# Editing a minibinder against TonB

The target is the energy transducer TonB from Hymenobacter.

Target sequence: MGPFLQNSLRLALSYCAAFFVIQPVAAQTAAMPAKVYAYVEQMPHLPGDNSMAGIVKAIQQHVVYPPDALREQVQGRIFVTFVVAADGQEQHVAIVKGLRPDCDSAVVWAVRQLPRFEPGINKGEPVAVSFTAPVNFAITAPSPRKPGLTPR

Starting binder: DEENENKWSREELMEMYEAFKEELMERLEILREREEEGDDDDDEEDLEAMKALLRMFIYVYRMLKELDKR

Backbone model:
Amino acid sequence: MGPFLQNSLRLALSYCAAFFVIQPVAAQTAAMPAKVYAYVEQMPHLPGDNSMAGIVKAIQQHVVYPPDALREQVQGRIFVTFVVAADGQEQHVAIVKGLRPDCDSAVVWAVRQLPRFEPGINKGEPVAVSFTAPVNFAITAPSPRKPGLTPR
Amino acid sequence: DEENENKWSREELMEMYEAFKEELMERLEILREREEEGDDDDDEEDLEAMKALLRMFIYVYRMLKELDKR
Repeated sequence: MGPFLQNSLRLALSYCAAFFVIQPVAAQTAAMPAKVYAYVEQMPHLPGDNSMAGIVKAIQQHVVYPPDALREQVQGRIFVTFVVAADGQEQHVAIVKGLRPDCDSAVVWAVRQLPRFEPGINKGEPVAVSFTAPVNFAITAPSPRKPGLTPR
Repeated sequence: DEENENKWSREELMEMYEAFKEELMERLEILREREEEGDDDDDEEDLEAMKALLRMFIYVYRMLKELDKR
């Protein structure tokens, strides 16, 4: 086993660590407005559910599948981003990856229906935090709005 | 289930991790193809989207690591 292979392994490990884990997360946060954080010690959450998944689930529950999209069997995943302000209010709702305008609007509407958040906390102070969530459009029922069809 | 009292699950975090990873990998592949052909597109909008996705990908990764340490 030659020293060339040893050096390549060391370089690969350093590169992977710098790219995925060590690559400056602070630089990612610094690209945001000065008063909006990317992540903090205590991330924002909804009342009664201190989980990140709870936010995604709540958005999913408020999404109304647009009738035309359902009829055309449009399925996919939308990524939505928004800021949870220091007072817990969502702001700056935007679509990162859309599907189509009516589905995108349904997701924006769903985010705006969420109750006031518990804000993110950084060094004991509430701060604004950016959050990005996946939202799935999937047809889980076999028959959309067919009269007389019973579920199995 | 005594463990599901409004707490995040490892499986739910893994699903989010995979969702962000999949979207990031797709975007990187598209960028590689465009750079290879010298094509110019809406790089500014794509860059902002990739930054938002990457931030959440890293956060979910860190949460998974923290869960595995407990």

All structures and binding effects described here are computed, and however plausible, none has been measured.

## The hydrophobic patch around the target's Phe79

The first design changes methionine 16 to glutamine, phenylalanine 20 to leucine and isoleucine 58 to glycine. Predicted affinity is lower, and the binder finds no reliable placement. In the starting binder, Met16 lies against the target's Met52, Ala53 and Val56, and Phe20 against its Phe79, Thr132 and Pro134. A polar amide and a smaller side chain probably cover these surfaces less well, while glycine may loosen helix 2. The starting binder remains the parent, the design on which further edits are made.

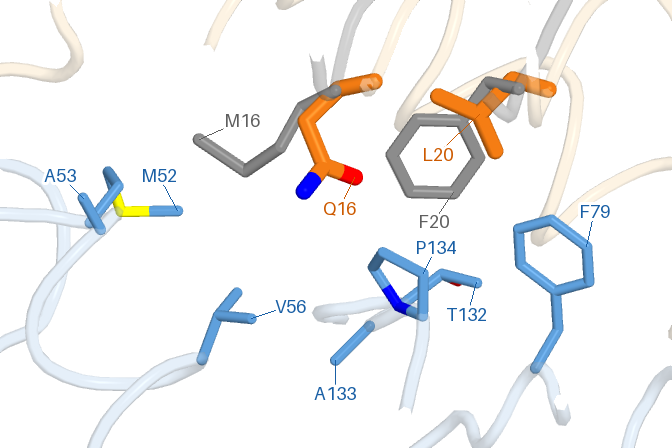
Phenylalanine 20 to leucine and methionine 16 to glutamine near the target's Met52, Val56, Phe79 and Pro134, with old side chains gray, new ones orange and target residues blue. Only one of the repeated predictions is pictured each time, with dashes for its possible hydrogen bonds; the text goes by what most predictions agree on, which may be fewer bonds.

Next come methionine 16 to leucine, alanine 52 to tryptophan and leucine 53 to glutamine. The predicted loss is large, with no convincing complex. The parent's Leu53 rests on the target's Phe79 and Val96, a greasy site ill suited to glutamine. Tryptophan may also overfill the gap where Ala52 only grazes the target's Val96 and Thr132. The blame cannot be divided, and all three edits are dropped.

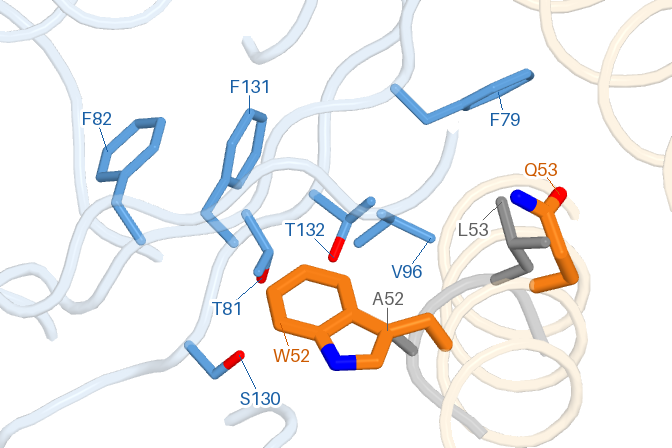
Alanine 52 to tryptophan and leucine 53 to glutamine, overlaid on the parent's pose near the target's Phe79, Val96 and Thr132.

With leucine 24 to isoleucine and alanine 52 to isoleucine, the modelled interface improves. Ile52 settles against the target's Thr81, Val96 and Thr132, and Met16 now reaches the target's Pro134. Position 24 makes no lasting contact in either form. Filling the gap with a medium-sized hydrophobic group is the likelier explanation, though it is not tested alone. This design becomes the parent.

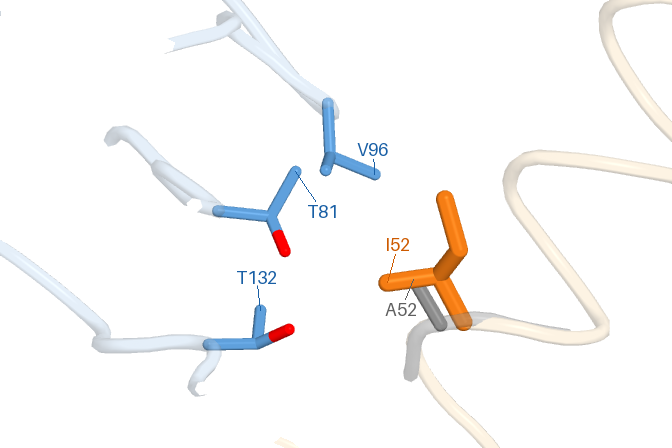
Alanine 52 to isoleucine beside the target's Thr81, Val96 and Thr132.

## The edge at the target's Val96 and Lys97

A single edit, arginine 27 to threonine, brings a predicted gain. Arg27 hydrogen-bonded to the backbone of the target's Val96, whereas Thr27 bonds to its Lys97. That lysine trades a salt bridge with the binder's Glu23 for one with Asp46, and also meets Ala49. Smaller contacts change too, with Ile52 leaving the target's Thr81. Removing a long positive side chain plausibly lets the lysine nestle into the binder. Thr27 is kept.

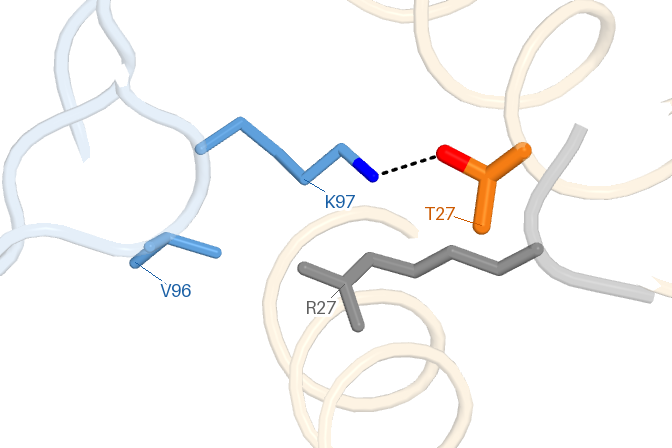
Arginine 27 to threonine next to the target's Val96 and Lys97.

Changing alanine 49 to threonine lowers predicted affinity. Ala49 touches the target's Val96 and Lys97, but Thr49 keeps only the valine, and the binder shifts. The lysine loses its bonds to Thr27 and Asp46 and returns to Glu23. Even a small branched side chain seems to crowd this arrangement, so alanine stays.

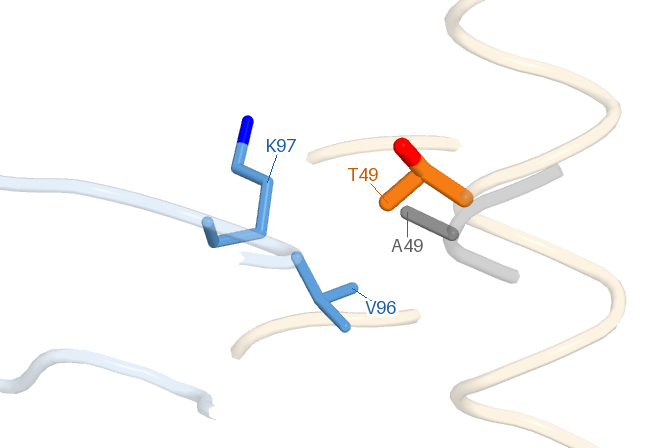
Alanine 49 to threonine facing the target's Val96 and Lys97.

## The loop around the target's Tyr39

The modelled interface improves when arginine 55 to glutamine is paired with tyrosine 59 to valine. Arg55 only brushed the target's Ala38, while Gln55 sits against it and hydrogen-bonds to Ser130. Val59 contacts the target's Ala38 and Tyr39, giving up the tyrosine's reach to Met43 and Met52. As the binder moves, its Trp8 meets Met43, and its Leu13 and Met16 meet Met52. Shorter side chains may let helix 1 approach more closely. Both edits pass into the parent.

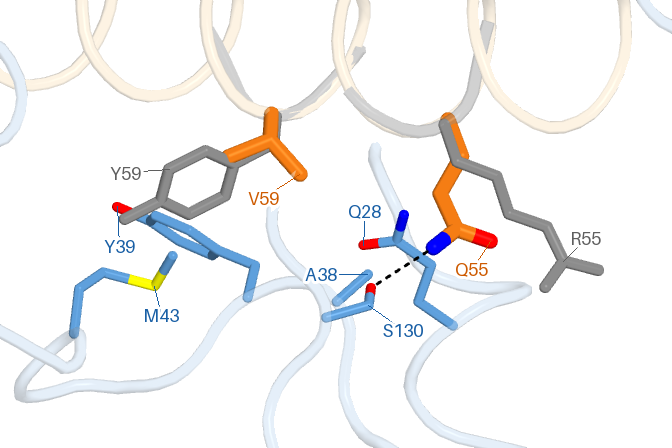
Tyrosine 59 to valine and arginine 55 to glutamine near the target's Ala38, Tyr39, Met43 and Ser130, with the old binder overlaid on the new pose.

## Side chains facing the target's strands

Alanine 49 to tryptophan and leucine 53 to phenylalanine together cause a large predicted loss. No dependable pose remains. In the parent, both positions touch the target's Val96, and Leu53 also touches Phe79. Aromatic rings are hydrophobic enough for this site but probably too bulky, which fits the earlier result with threonine at 49. Neither is kept.

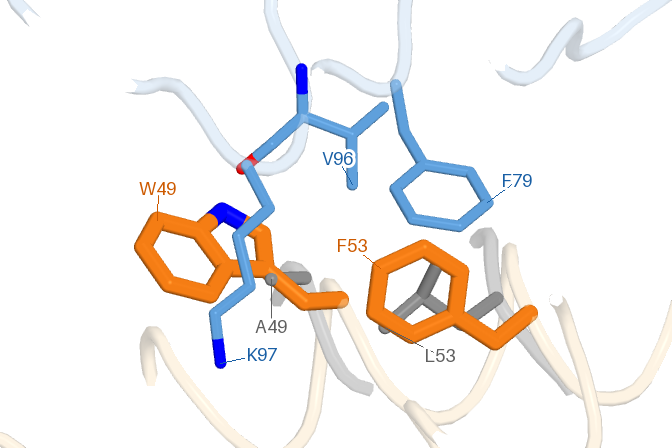
Leucine 53 to phenylalanine and alanine 49 to tryptophan by the target's Phe79, Val96 and Lys97.

The next design carries glutamate 23 to tryptophan and arginine 62 to leucine. Predicted affinity is much lower. Trp23 still lies on the target's Phe79 and Lys97, and Leu62 on its Tyr39. However, Thr27 loses its hydrogen bond to the lysine, and Trp8 leaves the target's Met43 and Met52. Replacing an acid with a large ring may disturb the lysine's surroundings, though the leucine could also contribute. The parent stands.

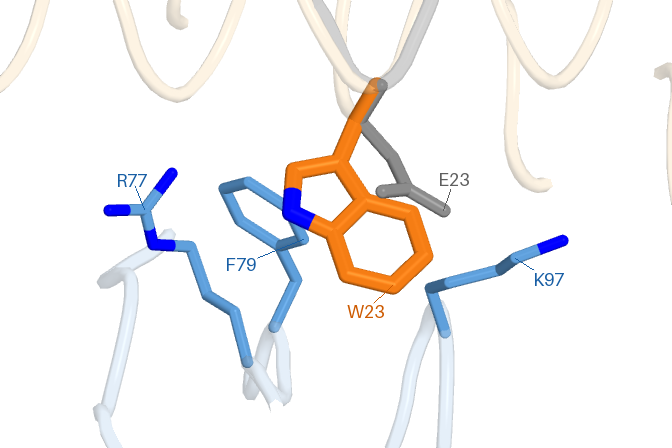
Glutamate 23 to tryptophan among the target's Arg77, Phe79 and Lys97.

For asparagine 6 to threonine, glutamate 23 to aspartate and tyrosine 61 to alanine, the modelled interface deteriorates sharply. Asp23 keeps its target neighbors and even forms a salt bridge with Lys97, but Thr27 leaves that lysine. Position 6 loses the target's Gln42, while Trp8 and Leu13 lose Met43 and Met52, respectively. Tyr61 had no stable target contact but may have supported the fold. A new salt bridge does not guarantee a gain, and the edits are discarded.

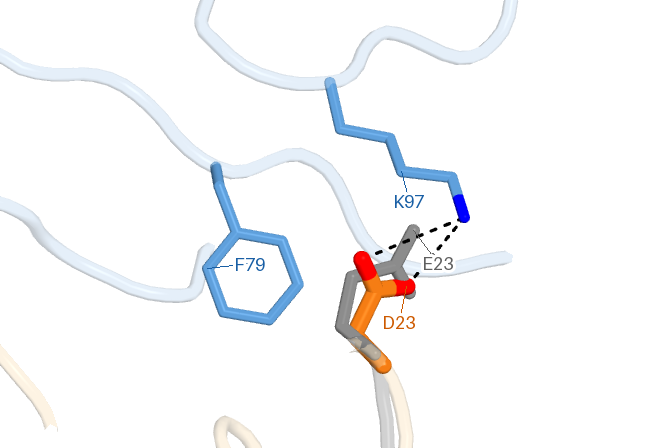
Glutamate 23 to aspartate beside the target's Phe79 and Lys97.

## The rim near the target's Ala38, Met43 and Met52

Aspartate 1 to serine, glutamate 33 to arginine and methionine 63 to alanine yield a predicted gain. Positions 1 and 33 make no stable target contact. Met63 lay on the target's Tyr39, Met43 and Met52, whereas Ala63 just skims Met52. The binder repositions, bringing Val59 onto that methionine and taking Trp8 and Leu13 off it. These contacts do not readily explain the gain, although relief of crowding or the binder's reduced negative charge might. All three edits are carried forward.

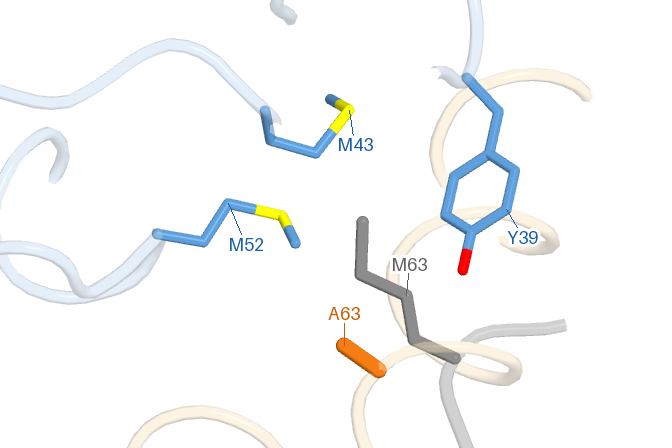
Methionine 63 to alanine near the target's Tyr39, Met43 and Met52.

Predicted affinity is lower after glutamate 22 to tryptophan and valine 59 to histidine. Glu22 formed a salt bridge with the target's Arg77, and Trp22 offers no contact in its place. His59 adds the target's Met43 to the valine's partners, Tyr39 and Met52. The lost charge pair is a likely cost, and a ring at 59 may be another. The parent is unchanged.

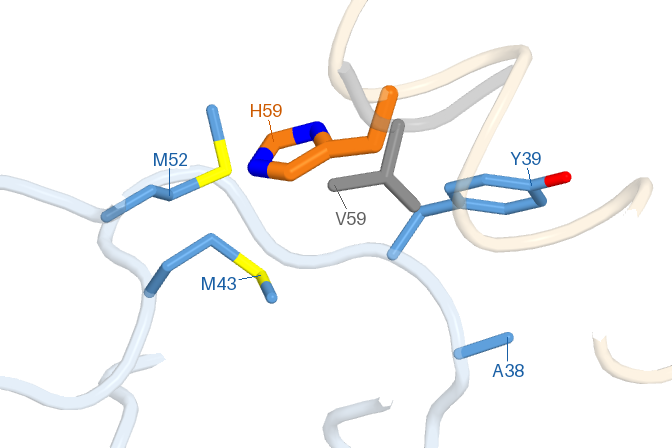
Valine 59 to histidine facing the target's Ala38, Tyr39, Met43 and Met52.

Asparagine 4 to glutamate, glutamate 18 to asparagine and glutamine 55 to arginine leave predicted affinity about the same. Positions 4 and 18 stay clear of the target, and arginine touches its Ala38 as glutamine did. Leu13 and Met16 pick up the target's Met52 with no evident benefit. Position 55 appears to accept either polar side chain, and the parent is retained.

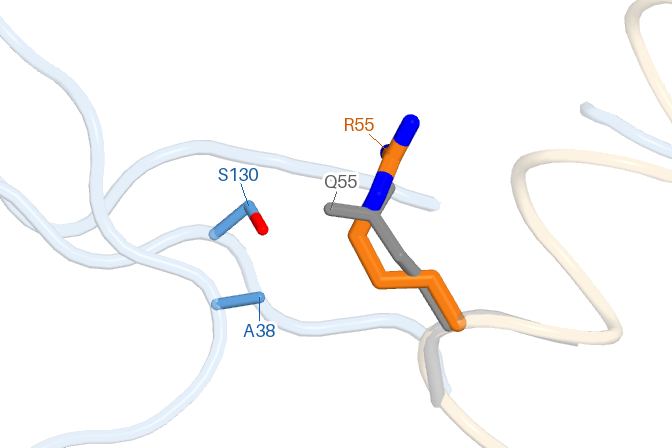
Glutamine 55 to arginine near the target's Ala38 and Ser130.

Another design combines asparagine 4 to glutamate, serine 9 to glutamate and glutamate 15 to arginine. The modelled interface improves. Glu9 reaches the target's Ser51, which the shorter serine hardly met, while positions 4 and 15 remain out of contact. Trp8 gains the target's Ala53, and Leu13 and Met16 its Met52, although Glu12 loses a salt bridge to its Lys57. Since the Met52 contacts also arose in the preceding design, Glu9 or the new Trp8 contact may matter more. This design takes over as parent.

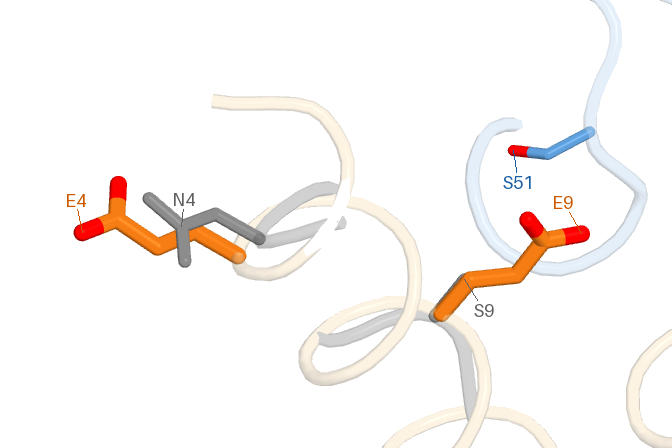
Serine 9 to glutamate and asparagine 4 to glutamate, with the target's Ser51 drawn and the old binder overlaid on the new pose.

There is no clear predicted change from aspartate 40 to threonine, glutamine 55 to arginine and leucine 64 to isoleucine. Positions 40 and 64 lie outside the interface. Arg55 keeps the target's Ala38 but gives up the hydrogen bond to Ser130, suggesting that this bond contributes little. The edits are not adopted.

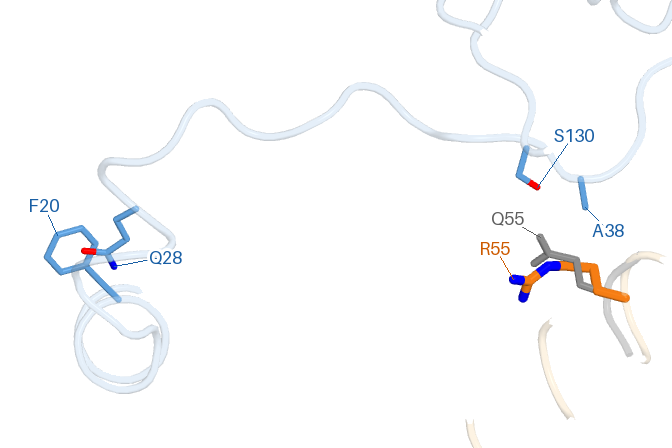
Glutamine 55 to arginine amid the target's Phe20, Gln28, Ala38 and Ser130.

## The middle of helix 2 and its surroundings

A large predicted loss follows glutamate 35 to leucine, leucine 54 to glutamate and methionine 56 to phenylalanine. The binder has no trustworthy placement. The parent's flexible Met56 fits against the target's Met52, Phe131 and Thr132, where a rigid ring might clash. Positions 35 and 54 make no lasting target contact, but a charge at 54 could destabilize the binder itself. The parent stays.

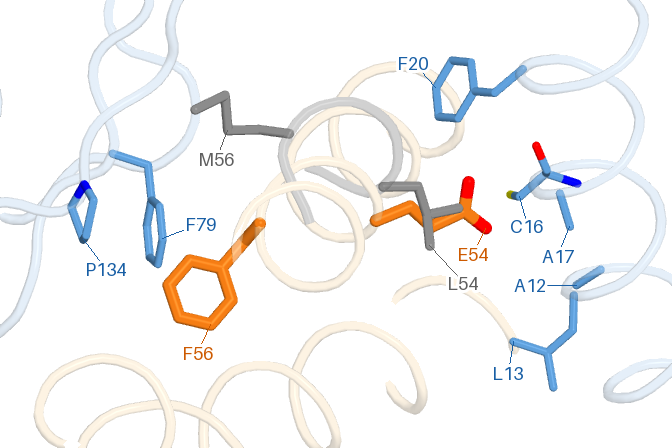
Methionine 56 to phenylalanine and leucine 54 to glutamate, overlaid on the parent's pose with the target's Leu13, Phe20, Phe79 and Pro134 among the residues drawn.

With glutamate 29 to arginine and methionine 56 to alanine, predicted affinity holds roughly level. Position 29 does not engage the target. Ala56 keeps only the target's Thr132, while Val59 picks up its Ala38. The methionine's wider reach thus seems dispensable, but nothing is gained and the parent keeps it.

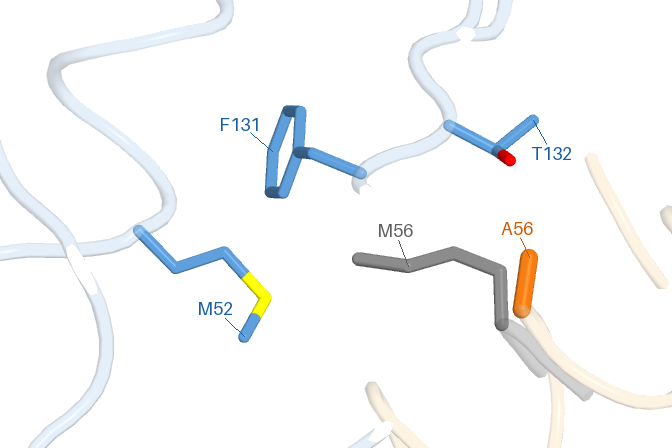
Methionine 56 to alanine by the target's Met52, Phe131 and Thr132.

Glutamate 26 to arginine, leucine 47 to lysine and tyrosine 61 to arginine leave the modelled interface essentially unchanged. None of these positions holds a target contact before or after. Their long charged side chains can presumably reach solvent, and the result suggests that the ring of Tyr61 is not essential. The parent again stands.

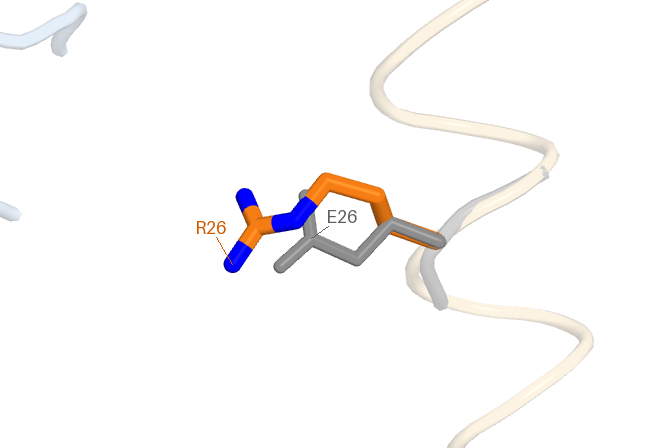
Glutamate 26 to arginine, with no target residue near enough to draw.

On its own, phenylalanine 57 to lysine makes predicted affinity much lower, and no credible complex forms. The binder's Phe57 has no persistent target contact, so a lost interface contact cannot explain this. The ring probably belongs to the binder's core, where a charge would disturb the helices that present the binding surface. The edit is rejected.

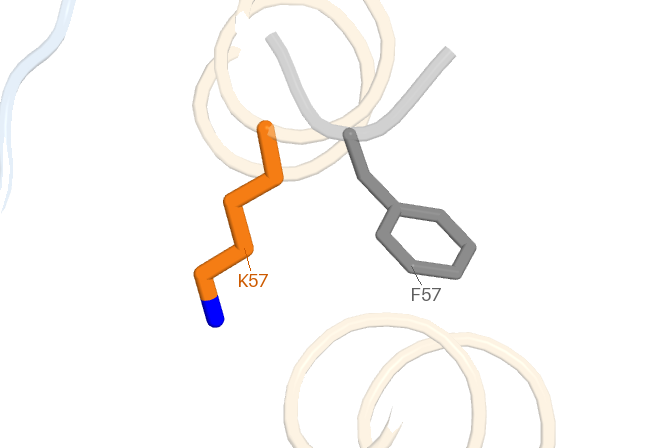
Phenylalanine 57 to lysine, with no target residue close enough to be shown.

## What the target wants from a binder

The best design is the parent that introduced Glu4, Glu9 and Arg15. Its predicted affinity is much higher than the starting binder's, and its interface is modelled with confidence.

Final binder: SEEEENKWEREELMRMYEAFKEEIMETLEILRRREEEGDDDDDEEDLEAMKILLQMFIVVYRALKELDKR

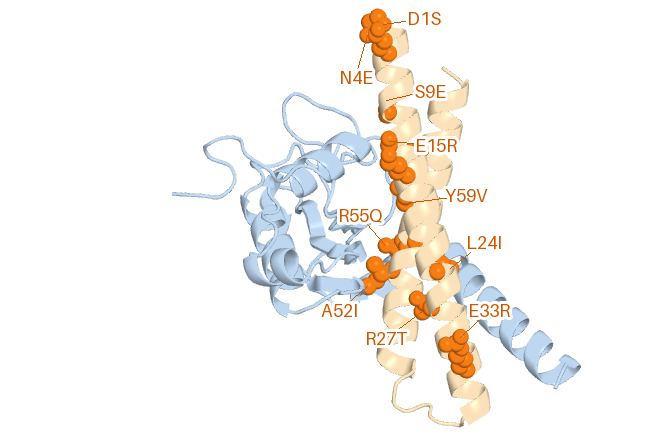
The final complex, with the target pale blue, the binder pale orange and side chains that differ from the start as orange spheres.

The predictions favor a hydrophobic center with closely fitted side chains. The binder's Met16 and Phe20 cover the target's Met52, Val56, Phe79 and Pro134, while Ile52 and Leu53 cover its Val96, Thr132 and Phe79. Designs with aromatic replacements at 49, 52, 53 or 56, or glutamine at 16 or 53, all fare worse, though always alongside other edits.

At the edge, the predictions favor polar partners for the target's positive charges: Glu22 for Arg77, and Glu23, Thr27 and Asp46 around Lys97. The clearest evidence, from single edits, supports threonine over arginine at 27 and alanine over threonine at 49.

Near the target's Tyr39 and Met52, the favored designs carry compact residues, Val59 and Ala63, while position 55 accepts glutamine or arginine. Extra contacts alone do not ensure a predicted gain. Finally, the predictions favor keeping the binder's Phe57 and avoiding a positive charge there, since a residue that makes no steady contact with the target may still hold the interface in shape.